# Tuning a minibinder against an RND transporter

The target is an RND transporter from Hyphomicrobiales, and the sequence used here may represent a single domain of it. The binding site lies on β-strands and an adjoining loop, where methionines and a valine form a nonpolar patch among charged residues.

Target sequence: MNGQLSVVRIDTGRAPSAPSQSSAQPAAANLPTVSGTVEKVDTGAGKITLDHGAIPNLNMDAMTMVFRAQDPAILKGVKAGDKVQFQADRVNGQISVISIRKAR

The starting binder is a helical protein of 87 residues: SNNSKIKFDKGILEGVRSTAKAIVEDAKKEGKDKDEIMKELRKALEKGFGKTPKGRAAVKEFLKRLDFFDEINEDVVDFVVEALKKQ

Computed backbone of the complex, before any changes:
Amino acid sequence: MNGQLSVVRIDTGRAPSAPSQSSAQPAAANLPTVSGTVEKVDTGAGKITLDHGAIPNLNMDAMTMVFRAQDPAILKGVKAGDKVQFQADRVNGQISVISIRKAR
Amino acid sequence: SNNSKIKFDKGILEGVRSTAKAIVEDAKKEGKDKDEIMKELRKALEKGFGKTPKGRAAVKEFLKRLDFFDEINEDVVDFVVEALKKQ
């Protein structure tokens, strides 16, 4: 009889009271906020063209370029001509907006 | 230097990459040929990067090298940008 079953399972399943979780907090909390003006939005494609200030974490000077949206839903309500503040980072090899808001 | 080539700003090259890949992705979905893709790339890249000497130089060389390929896709864009970064 392997009535000790419970013991074996439990040990295996828990040995590394693992951890911690959540250290995967995105760098978004530590990303610099950058100002820009929206040139173009393609919400269906999840793309936004920004005329933006320097982006220190990416070593980029001011320029106008296309970004992917980390979450395309963040582009809702954003349109050409809007002044914005945003955070950007490289995600899976693509330069992406992590968060964005109108600056008014 | 015997390279005789201008070293390009890596931030500008990453901006060129991101813009070019977006254009190529859309153009492929629309079935556009190479000539139309190159025209759209020139228009967008000159607008986004052409106001500075560094941007104009990077765009000119990127487009010149890209034109060498018979077909333009995102992998070709990546290849050319990496070559320019290593120059």

Every structure and outcome described here is a computational prediction, and none rests on a binding measurement.

In the starting model, binder helix 1 supplies most of the interface. Its Ser18 and Thr19 hydrogen-bond to the backbone of target Val66, while its Ala22 rests against target Val66 and Lys47. Salt bridges join binder Glu14 to target Arg90, binder Glu25 to target Lys47 and Arg68, and binder Asp26 to target Lys47. From helix 2, the binder's own Lys47 pairs with target Glu39, and its Phe49 lies against target Met63.

Each step makes one swap in the current lead, the best design so far, and is judged against it.

## Helix 1 and the periphery

Step 1, K85M, is computed to be unfavorable, so the starting design remains the current lead. Binder position 85 lies in helix 4, where neither lysine nor methionine keeps a contact with the target. The swap removes a positive charge, but the interface offers no explanation for the loss.

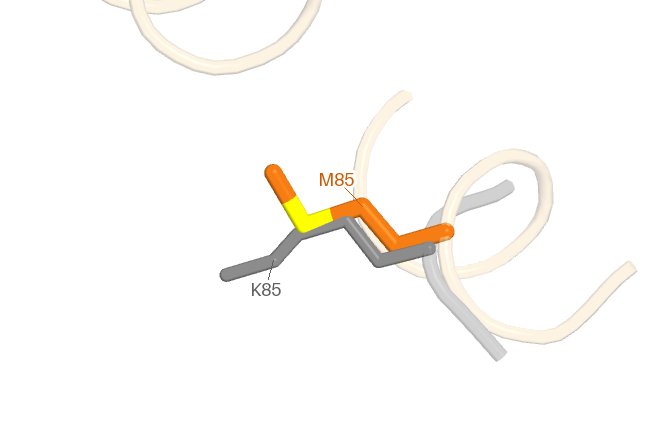
K85M, with the old side chain in gray and the new one in orange; target residues, blue in close-ups, are too distant to appear here. These views use one predicted model apiece and draw its polar contacts as dashes; the discussion ignores those that don't recur across predictions.

In step 2, D26W is computed to be strongly unfavorable and is discarded. Binder Asp26, in helix 1, forms a salt bridge with target Lys47 while sitting near the like charge of target Asp42. Tryptophan would relieve that repulsion, but it also gives up the salt bridge and brings a bulky ring to a charged spot. The variant cannot be placed reliably on the target, and this swap alone cannot separate the effects of charge and size.

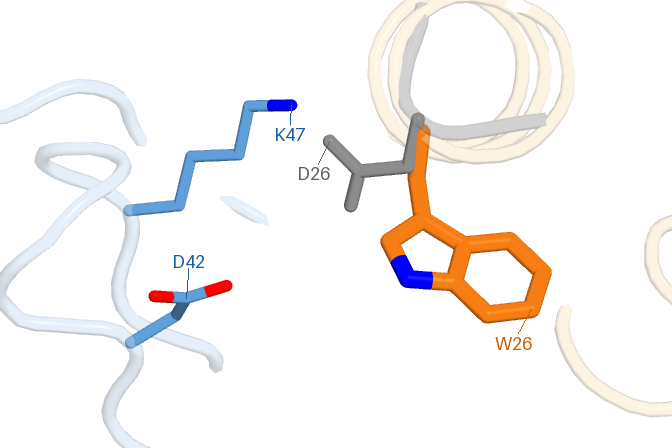
D26W, superimposed on the earlier design's pose, with target Asp42 and Lys47.

Step 3 makes T19M, which is also computed to be strongly unfavorable and is dropped. Binder Thr19 both hydrogen-bonds to the backbone of target Val66 and nestles against that residue, a double role suited to a short side chain with a hydroxyl and a methyl group. Methionine is longer and has no hydroxyl, which may be why no dependable binding mode emerges.

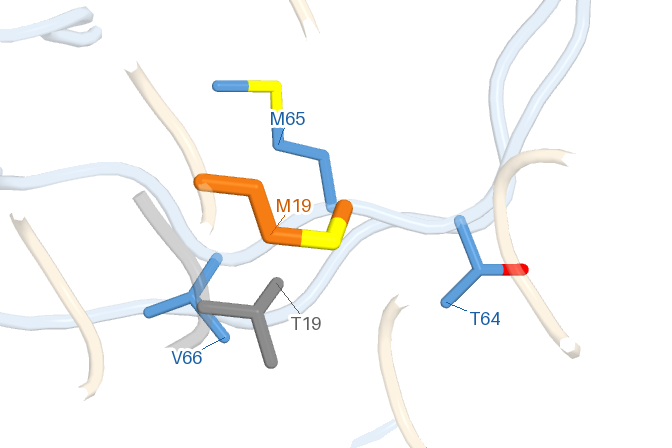
T19M beside target Thr64, Met65 and Val66.

G15I, in step 4, is computed to be highly unfavorable, leaving the lead unchanged. Binder Gly15, a turn before Thr19 on helix 1, only grazes target Met60, Met63 and Met65. Isoleucine is chemically a good match for methionines, yet the binder's placement becomes uncertain. The helix probably passes too close to the target to admit a branched side chain.

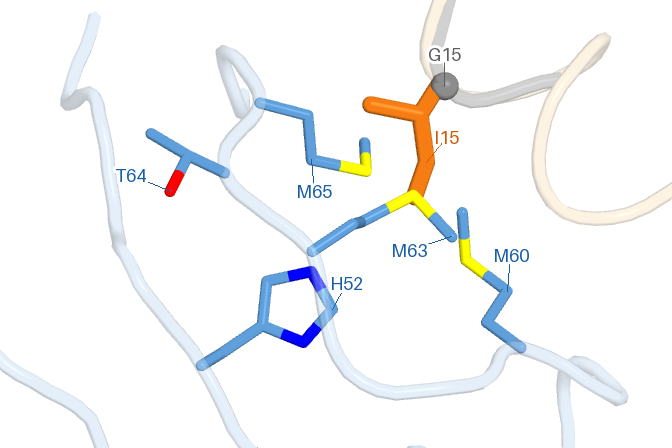
G15I, superimposed on the earlier design's pose, with target His52, Met60, Met63, Thr64 and Met65.

Step 5 introduces S4F, which is computed to be favorable and gives a new current lead. Binder position 4 lies in a loop near the N-terminus. Neither the small, polar serine nor the aromatic phenylalanine holds on to the target, so the contacts do not account for the gain.

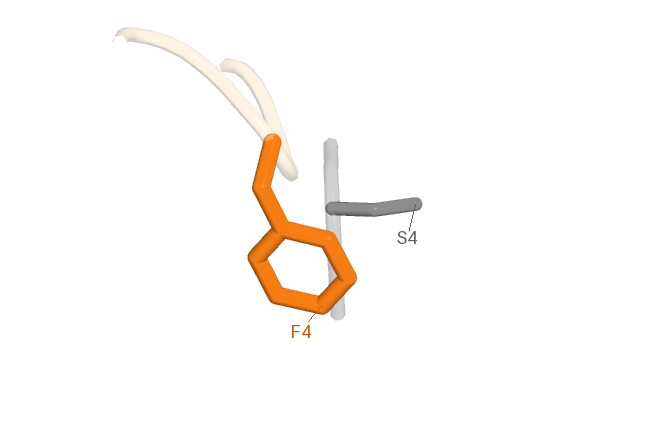
S4F, with the old binder superimposed on the new pose and no target residue near enough to draw.

In step 6, G15A is computed to be strongly unfavorable and is not kept. Alanine adds only a methyl group where binder Gly15 skims the target's methionines, yet the complex again lacks a reliable arrangement. This suggests that the difficulty with isoleucine goes beyond branching, and that even the smallest addition is too much.

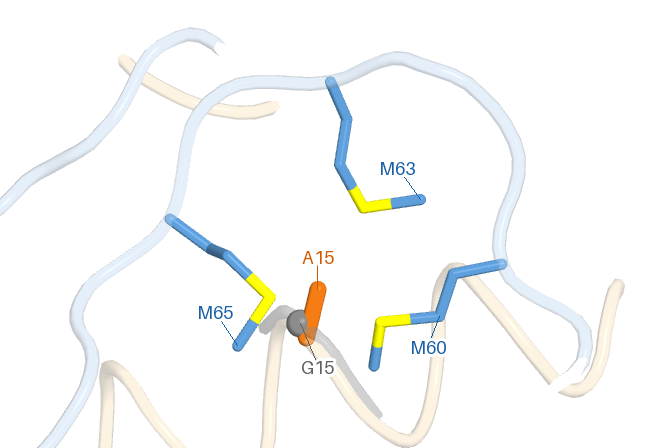
G15A facing target Met60, Met63 and Met65.

## Helix 3, away from the contact face

The step 7 swap, K60D, is computed to be strongly unfavorable and is set aside. Binder position 60 makes no lasting target contact before or after this charge reversal. Aspartate is a poor helix former and might disturb the binder's own fold, but the contacts leave the cause open.

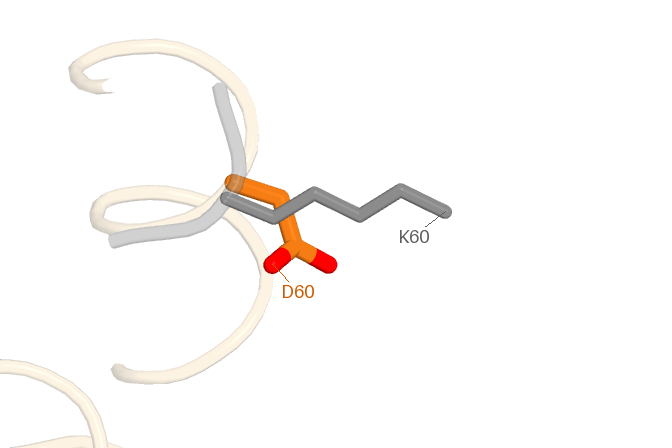
K60D, with no target residue within drawing range.

Step 8, P53E, is computed to be favorable, and the current lead becomes S4F+P53E. Binder position 53 is also in helix 3, and neither residue there engages the target steadily. Glutamate adds a negative charge and removes proline's backbone constraint, so any benefit is presumably indirect.

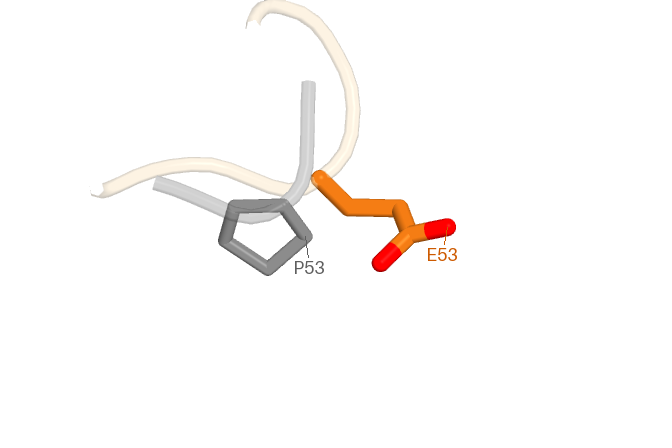
P53E, with no target residue close enough to show.

## Helices 1 and 2 along the target's strands

Step 9 applies G15A to the updated lead, where it is again computed to be strongly unfavorable and is rejected. This time binder Ala15 sits against target Met63 and Met65, which glycine only brushes. Added nonpolar contact therefore need not improve a design. As with isoleucine, the likely cost is that a side chain holds helix 1 away from its preferred position.

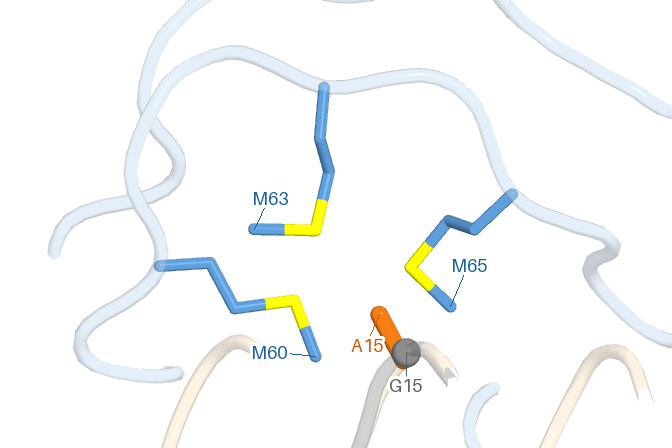
G15A in step 9, shown with target Met60, Met63 and Met65.

In step 10, S18Q is computed to be unfavorable, so serine stays. Binder Gln18 preserves the hydrogen bond from helix 1 to the backbone of target Val66, adds one to the backbone of target Ile95, and lies against target Met65, Gln94 and Ile95. Elsewhere, binder Gly48 gains a backbone hydrogen bond with target Thr64, and binder Lys51 gains a salt bridge with target Asp51. These additions do not explain the loss, although confining a longer, flexible polar side chain may cost more than it returns.

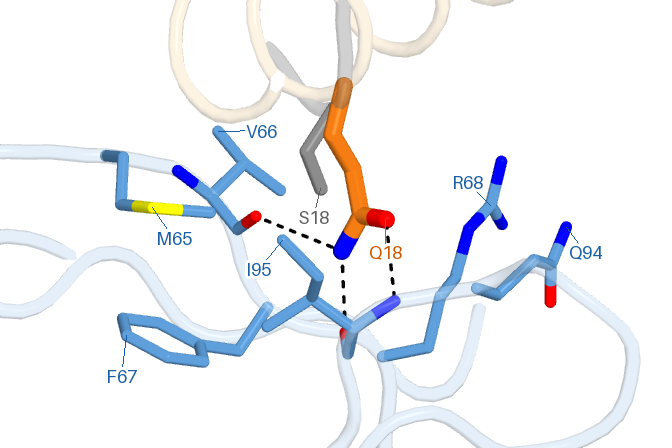
S18Q among target Met65, Val66, Phe67, Arg68, Gln94 and Ile95.

D26N, the swap in step 11, is computed to be highly unfavorable and is dropped. Asparagine is nearly the size of binder Asp26 but cannot form its salt bridge with target Lys47, and the variant has no trustworthy docked position. Since tryptophan and asparagine both fare poorly, the negative charge appears to be what matters, despite the nearby target Asp42.

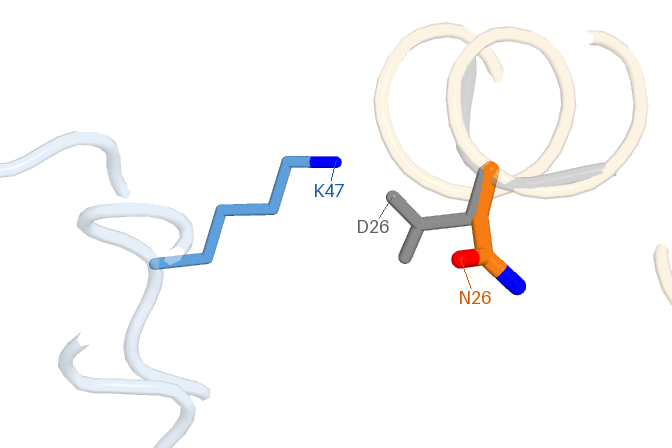
D26N, superimposed on the earlier design's pose, with target Lys47.

Step 12 makes G48T, which is computed to be strongly unfavorable and leaves the lead as it is. Binder Gly48, in helix 2, makes only glancing contact with target Thr64. With threonine there, the binding geometry becomes uncertain. A β-branched side chain may block the close approach, or resist a backbone shape that glycine adopts easily.

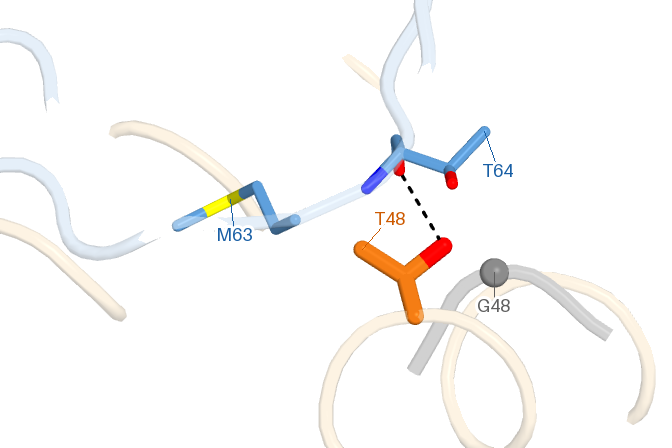
G48T next to target Met63 and Thr64.

In step 13, T19F is computed to be strongly unfavorable, and threonine is retained. Phenylalanine has no hydroxyl to offer the backbone of target Val66 and needs far more room than binder Thr19. As with methionine, the model cannot settle on a placement, suggesting that nonpolar bulk is no substitute for a compact hydrogen-bonding residue.

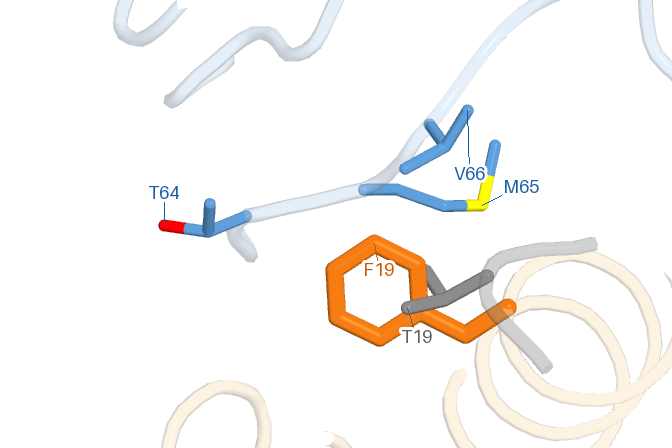
T19F beside target Thr64, Met65 and Val66.

Step 14, F49M, is computed to be favorable and joins S4F+P53E in the current lead. In helix 2, binder Phe49 contacts target Met63, whereas Met49 reaches both Met63 and Met65 of the target. The neighboring binder Gly48 also gains a backbone-to-backbone hydrogen bond with target Thr64. A flexible thioether chain plausibly fits the methionine patch better than a rigid ring, letting the backbones meet. The same hydrogen bond appears in step 10, however, so it does not guarantee a gain.

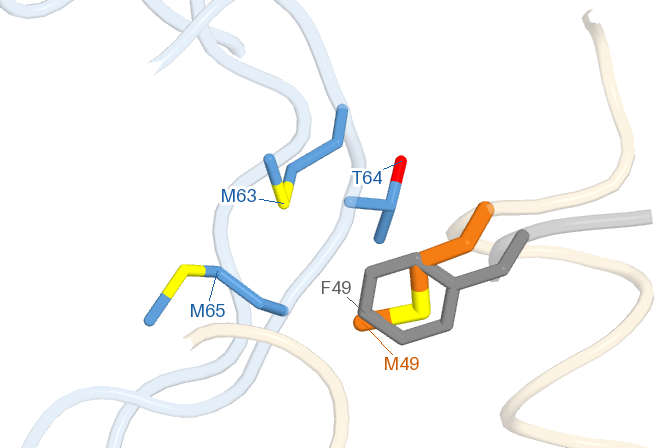
F49M with target Met63, Thr64 and Met65.

Step 15 repeats T19F on this lead, where it is once more computed to be strongly unfavorable and is discarded. The contacts of binder Thr19 with target Val66 again give way to an ill-defined complex. The change in helix 2 apparently does nothing to make room for a ring on helix 1.

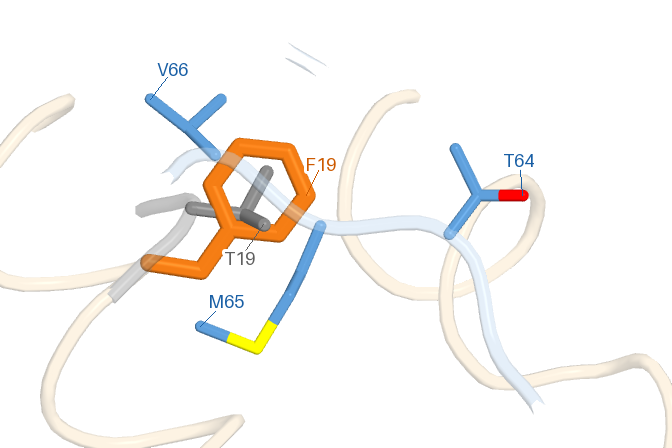
T19F in step 15, shown with target Thr64, Met65 and Val66.

In step 16, G48R is computed to be highly unfavorable and is not adopted. Binder Arg48 lies against target Glu39, Thr49 and Thr64 and forms a salt bridge with that glutamate. However, binder Lys47 loses its own bridge to target Glu39, and the backbone hydrogen bond to target Thr64 disappears. Arginine thus trades one ion pair for another and, like threonine, probably spoils the close backbone approach that glycine allows.

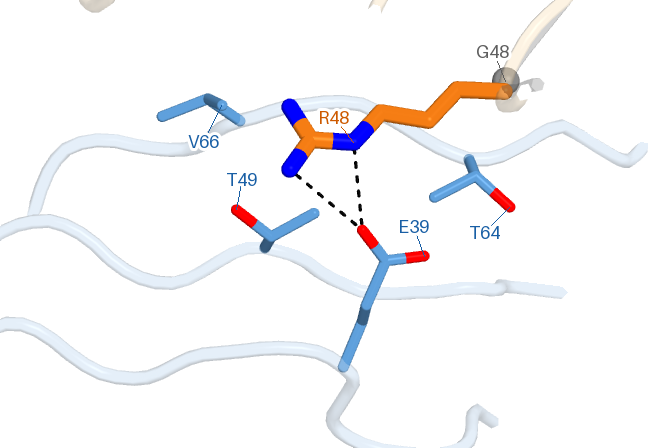
G48R among target Glu39, Thr49, Thr64 and Val66.

## The interface as a whole

The best design overall is S4F+P53E+F49M. It is computed to be far more favorable than the start, and its interface is predicted with confidence.

Final sequence: SNNFKIKFDKGILEGVRSTAKAIVEDAKKEGKDKDEIMKELRKALEKGMGKTEKGRAAVKEFLKRLDFFDEINEDVVDFVVEALKKQ

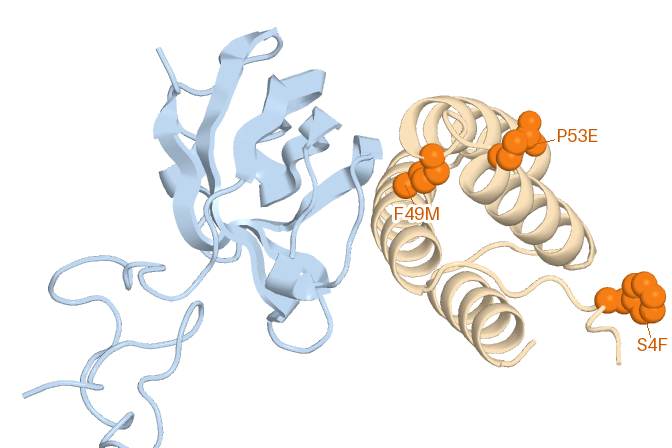
The final complex, with the target in pale blue, the binder in pale orange and the side chains changed by S4F+P53E+F49M as orange spheres.

The predictions favor a binder that lies close along the target strand from Met63 to Val66. On binder helix 1, that means small hydroxyl-bearing residues, Ser18 and Thr19, to hydrogen-bond with the backbone of target Val66, with Ala22 alongside. On helix 2, it means a flexible, nonpolar Met49 against target Met63 and Met65. Glycine is preferred over every alternative tried at binder positions 15 and 48.

Around this center, the models favor complementary charges, most clearly binder Asp26 opposite target Lys47. Binder Glu14, Glu25 and Lys47 also form salt bridges, although no swap tests them directly. Away from the interface, the predictions prefer binder Phe4, Glu53, Lys60 and Lys85, for reasons the contacts do not reveal. The binder changes they disfavor are side chains at positions 15 and 48, longer or bulkier residues at 18 and 19, and loss of the negative charge at 26.